# Designing a minibinder for phage regulatory protein Rha

The target is phage regulatory protein Rha from Burkholderiaceae, possibly a single domain of it.

Target sequence: MIDLPALPDPLLTVREGEPRADSRVVAKLFDKRHDHVLRDIHELVKSAPELEPNFGESFEVYASGNGAKRNRPYFLMAEQGLMLLVMGFTGEKALAIKMRFVAAFKEMRDLLNAHRAAFAERMRDWELRERESAQRGTVGAKAICVRKREKPALECERHSILDAVQLTLKLTRA

Starting binder: MSEIEKFAKEKGISLDDFKGSKITKEEYKKYLKEFKKYLKKLKKLVKKEKYDEKKFDKASAKAIFLSAILEFSKLN

Computed backbone of the complex, before any changes:
């Protein structure tokens, strides 16, 4: 089991091993209405449908003024989708927030990649040790096979030597 | 030094002082064309299931910086 590293920045969450940005957090940080952000996301996906996998739609439940429960959509966005979305956001505060998101995603990716690389290194080390162990087994098995083939010939040779000794003994006389 | 800082230095524009910088109409058109180039590059990188993170970081930084120049500079 691989433990995921702690998130270095509260701007992001992790979904399925990848960092995500919440559209509600983005709206708050950029001082925009969330429904305007949702509209911008829909327009972006409409103009470039290949971006749809970068925007994971989810729902939250809330109570309306009359007590009825209602669903309100939001998105968990991959870095690619977020960056394309926020390119349209303007203002001096928006620039600072964009730079903060760039740094947060880079830091998170670096941490996740380092964990993956450490795991991959451990697997490569295990594979090398497994190969060496299996090869030692194969050498042992081959040695056993060679012995099995040689044993009958060695027994025949022993009997021939003993027969020669017996003949010599028979030729001796008291 | 971040990718944005590197690009800003390459363009000779300070991140601290770019706001209010005067640029010519020709420079504005050049930066707008360049911005559109990096947006297109970002969209192309997104089409791949596995994308080059370093190339994405560089293109994102360049697009962010260019968008800031286009927004905050004064047209001469």
């Amino acid at each position: 089991m691989i433990d995921l590293p702690a998130l270095p920045d509260p701007l992001l969450t992790v979904r399925e091993g990848e960092p995500r940005a919440d559209s509600r957090v983005v709206a708050k940080l950029f001082d925009k209405r969330h429904d305007h952000v949702l509209r911008d996301i829909h327009e972006l996906v409409k103009s470039a449908p290949e971006l749809e996998p970068n925007f994971g739609e989810s729902f939250e439940v809330y109570a309306s003024g009359n007590g009825a429960k209602r669903n309100r959509p939001y998105f968990l966005m991959a870095e690619q989708g977020l960056m394309l979305l926020v390119m349209g956001f303007t203002g001096e505060k928006a620039l600072a927030i964009k730079m903060r998101f760039v740094a947060a995603f880079k830091e998170m990716r670096d941490l996740l990649n380092a964990h993956r690389a450490a795991f991959a290194e451990r697997m490569r080390d295990w594979e090398l040790r497994e190969r060496e162990s299996a090869q030692r087994g194969t050498v042992g098995a081959k040695a056993i096979c060679v012995r099995k083939r040689e044993k009958p010939a060695l027994e025949c040779e022993r009997h021939s030597i003993l027969d020669a000794v017996q003949l010599t003994l028979k030729l001796t006389r008291a | 030094m971040s990718e944005i800082e590197k690009f800003a230095k390459e363009k000779g524009i300070s991140l601290d002082d770019f706001k209010g910088s005067k640029i010519t109409k020709e420079e504005y058109k050049k930066y707008l064309k360049e911005f559109k180039k990096y947006l297109k590059k970002l969209k192309k990188l997104v089409k791949k299931e596995k994308y080059d993170e370093k190339k994405f970081d560089k293109a994102s930084a360049k697009a962010i910086f260019l968008s800031a120049i286009l927004e905050f500079s004064k047209l001469n």

Every structure and binding outcome here comes from prediction rather than measurement.

## The binder's third helix

What is the expected effect of the replacements E53L and F56V?

They are expected to diminish binding. In the starting design, E53 forms a salt bridge with target R109 and a hydrogen bond with N113, while F56 rests against target E79, Q80 and M83. The mutant cannot be placed reliably on the target, and the two effects cannot be separated.

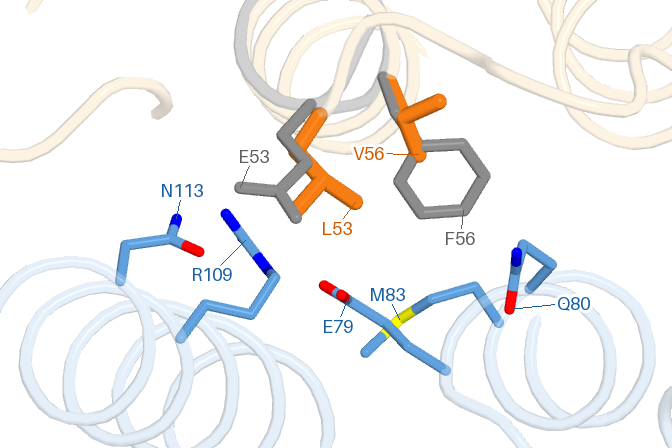
E53L and F56V overlaid on the earlier pose near target Q80, M83 and R109, with old side chains gray, new ones orange and target residues blue. Dashes in these pictures mark polar contacts in a single prediction; the text counts only contacts that most of the models share.

Does the binder attach better with F56V and S60L?

No, it is predicted to attach less well. Binder S60 only grazes target M83 and M87, and this mutant also lacks a dependable pose. Both mutants shrink F56, suggesting that its ring matters, though neither isolates that replacement.

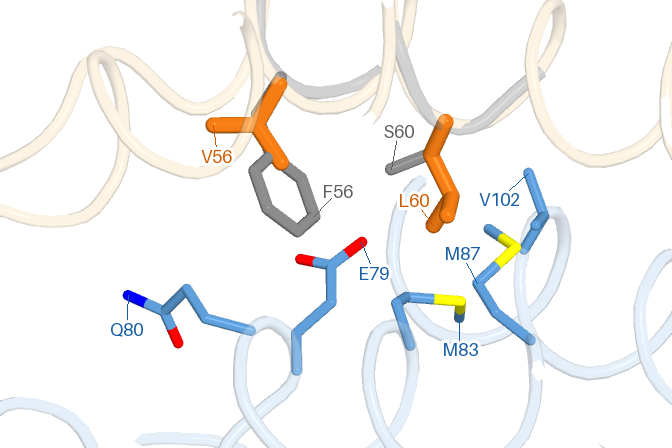
F56V and S60L overlaid on the earlier pose near target Q80, M83 and M87.

Is S67H worth making?

Yes, a large gain in binding is predicted. Serine hardly reaches target K98, whereas histidine hydrogen-bonds to it and lies against G88 in the target's loop. The larger, polar ring probably bridges a gap that serine leaves open. This mutant becomes the template, the best design so far, on which further replacements are made.

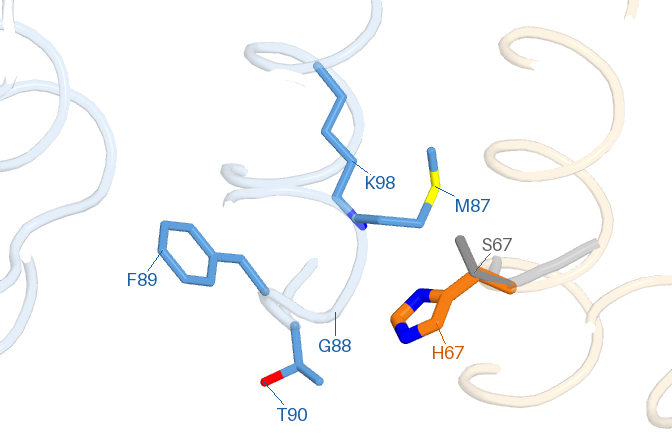
S67H beside target G88, T90 and K98.

## Around target Q80 and R109

Is the mutant with V46Q and E53V better, worse or the same as the template?

It is predicted to be far worse, with no trustworthy pose. V46, in binder helix 2, sits against target L51 and Q80, where a longer, polar glutamine may fit poorly. E53V also removes a salt bridge to target R109, so the cause remains uncertain.

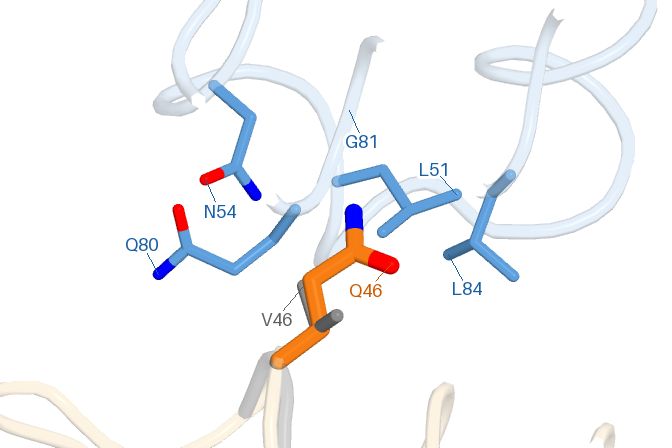
V46Q overlaid on the earlier pose near target L51, Q80 and L84.

Is Y51F tolerated without loss of affinity?

Yes, and predicted affinity even improves. This binder loop residue gives up its hydrogen bond to target E79 but keeps its ring against Q80. Elsewhere, binder I64 gains contact with target M83, and E53 loses its salt bridge. The ring apparently matters more than the hydroxyl, and Y51F joins the template.

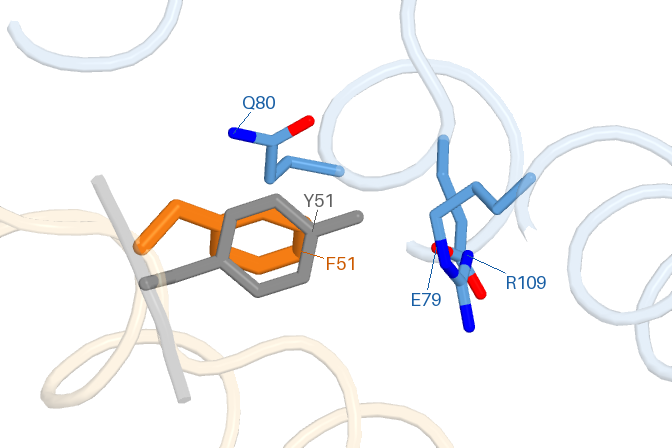
Y51F beside target E79, Q80 and R109.

What should F56W and E71D do to binding?

They are expected to enhance it, and both enter the template. W56 still covers target Q80 and M83 but leaves E79. The shorter D71 preserves the contact with target T90 and the hydrogen bond to the G91 backbone. Binder F51 now reaches target R109 and E53 regains its bonds to R109 and N113, while some packing is lost elsewhere. Tryptophan's broader ring may help, but neither replacement is tested alone.

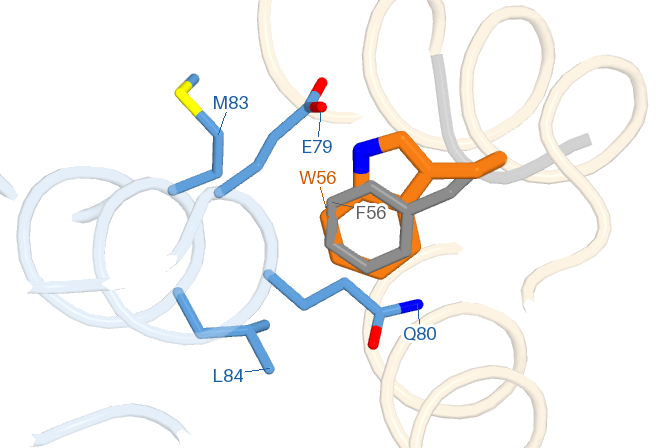
F56W beside target Q80, M83 and L84.

After D57E, does the binder hold the target more tightly?

No, the modelled hold is weaker. In helix 3, D57 pairs with target R109 despite lying near negatively charged E79. Glutamate keeps that bridge and adds another to K106, but binder F51 loses touch with R109. The extra length may disturb this corner, although the contacts do not clearly explain the loss.

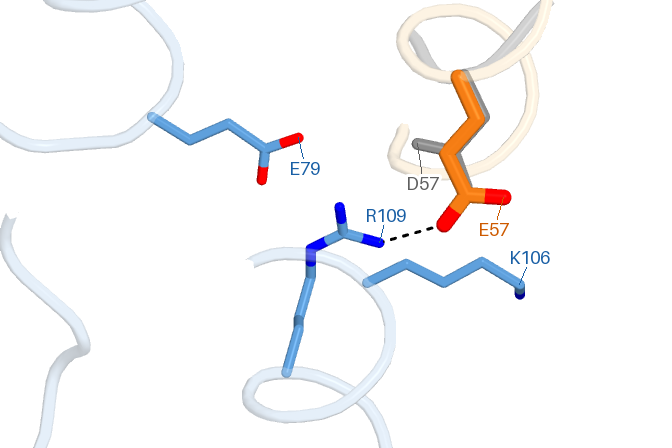
D57E beside target E79, K106 and R109.

## Around the target's loop and its charged residues

Is there anything to gain from F72L?

Not for binding, where no change is expected. Near the end of helix 3, F72 leans on target E92 and L95, while leucine leans on G91 and E92. Either hydrophobic side chain seems adequate, and the template keeps F72.

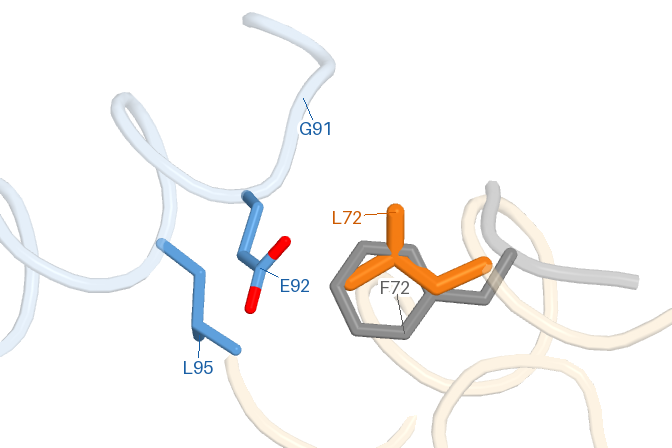
F72L beside target G91, E92 and L95.

How does H67A compare with the template?

Its predicted binding is worse. In the template, H67 hydrogen-bonds to target K98 and the G88 backbone, and nestles against G88 and T90. Alanine merely brushes M87 and K98. Like serine, it is probably too short to anchor the loop.

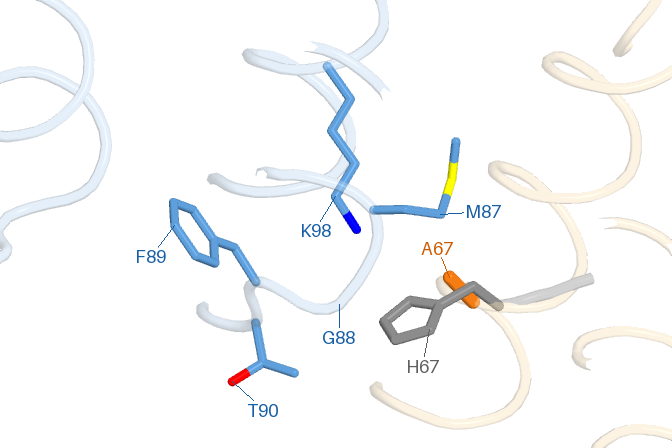
H67A beside target M87, G88, T90 and K98.

Can the binder take E53K and keep its affinity?

No, predicted affinity falls. Lysine finds a salt bridge with target E79 but puts a positive charge beside R109, formerly the glutamate's partner. Binder F51 and D57 also lose their contacts with R109, so repulsion plausibly unsettles the whole cluster.

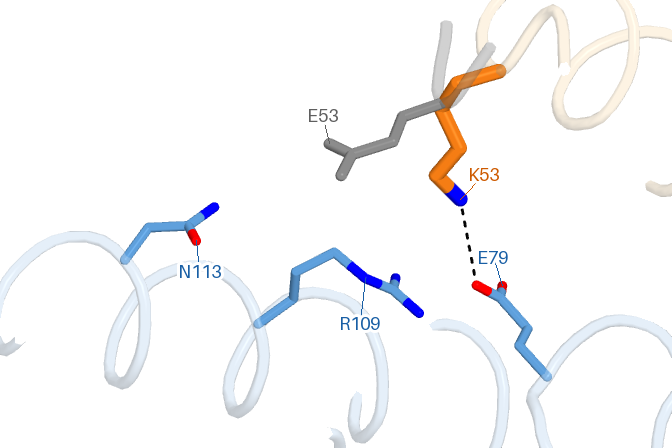
E53K beside target E79, R109 and N113.

What effect is expected from K19R?

Essentially none. K19, in a binder loop, forms a salt bridge with target E92, whereas arginine makes no lasting contact with the target. That bridge therefore seems to contribute little. The template retains K19.

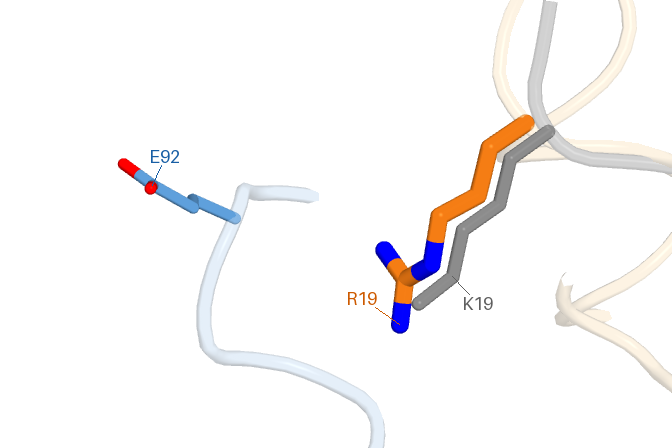
K19R near target E92.

Does D57N improve attachment?

No, attachment is predicted to weaken. Asparagine removes the like-charge pairing with target E79, which it scarcely touches, but sacrifices the salt bridge to R109. Binder E53 also loses its hydrogen bond to target N113. Together with D57E, this suggests that both aspartate's charge and its short reach matter.

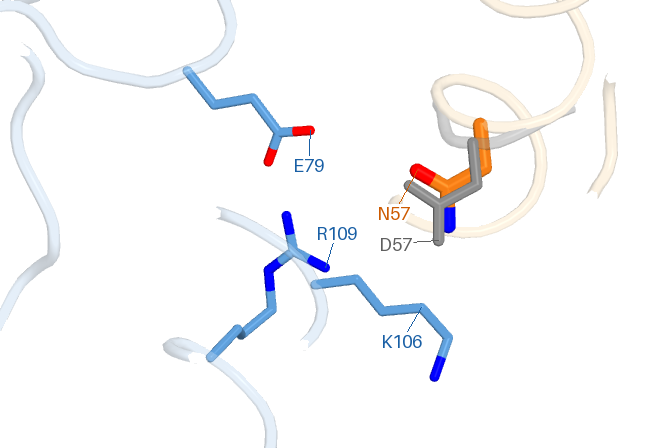
D57N beside target E79, K106 and R109.

## Helix 3 along target M87, K98 and R109

Are A63D and I64V worth making together?

Probably not: predicted binding drops sharply, and no reliable pose emerges. Binder A63 and I64 both press on target M87, and I64 also meets K98. Aspartate would put a charge against a hydrophobic methionine, while valine would fill less space. Either or both could be responsible.

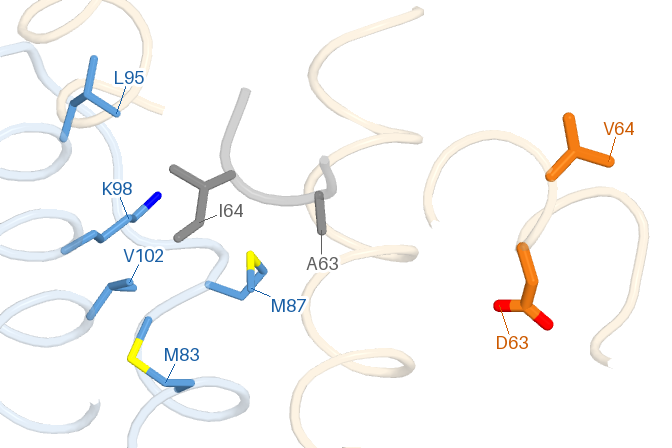
A63D and I64V overlaid on the earlier pose near target M83, M87 and K98.

Where does H67E stand against the template?

It is predicted to bind worse. Glutamate keeps the hydrogen bond to the target's G88 backbone, forms a salt bridge with K98 and touches M87. However, the ring's packing on G88 and T90 disappears, and binder I64 loses contact with target M87 and K98. Histidine's shape seems to count for more than a complementary charge.

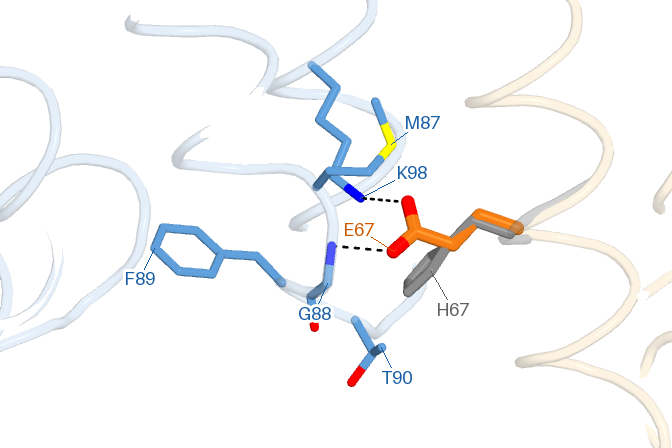
H67E beside target M87, G88, T90 and K98.

Is E53P tolerated?

Yes, with predicted affinity about unchanged. Proline still lies against target R109, though without glutamate's salt bridge, hydrogen bond to N113 or like-charge pairing with D110. Those bonds thus appear dispensable, and proline is often accommodated at the start of a helix, as here. The template keeps E53.

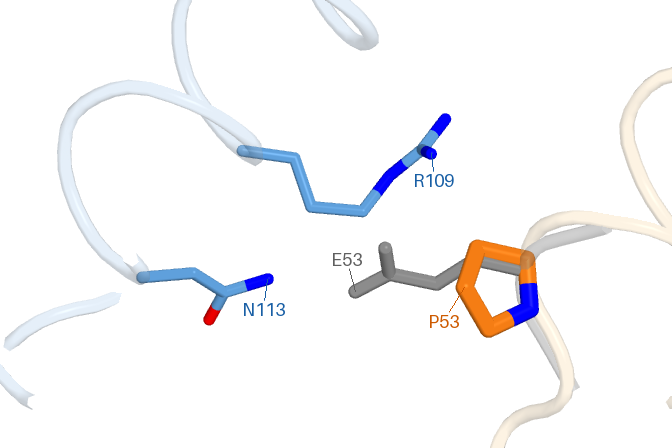
E53P beside target R109 and N113.

## What the target wants

The best design carries Y51F, F56W, S67H and E71D. It has a confidently modelled interface and is predicted to bind far better than the starting design.

Best design: MSEIEKFAKEKGISLDDFKGSKITKEEYKKYLKEFKKYLKKLKKLVKKEKFDEKKWDKASAKAIFLHAILDFSKLN

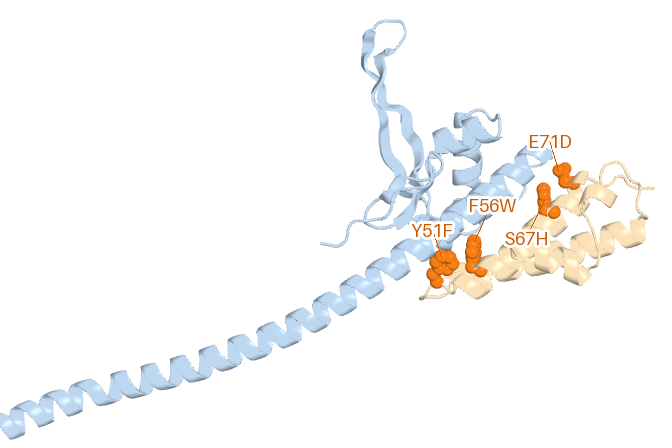
The whole complex, with the target pale blue, the binder pale orange and side chains that differ from the start as orange spheres.

The predictions favor a binder whose third helix carries most of the interface. The clearest preference is histidine at binder position 67, packing against the target's G88–T90 loop and hydrogen-bonding to K98. Serine, alanine and glutamate all fare worse. Beside target R109, the models favor phenylalanine over tyrosine at binder position 51, and aspartate over glutamate or asparagine at 57.

On evidence from paired replacements only, they also favor a large aromatic at binder position 56 over target Q80 and M83, nonpolar A63 and I64 against target M87, and V46 against target L51. Either acidic residue at 71 keeps the hydrogen bond to target G91.

Binder positions 19 and 72 allow some latitude, as does 53, which accepts proline. The predictions argue against a positive charge at 53 and caution against shrinking 56 or adding charge at 63. An extra salt bridge does not by itself improve modelled binding.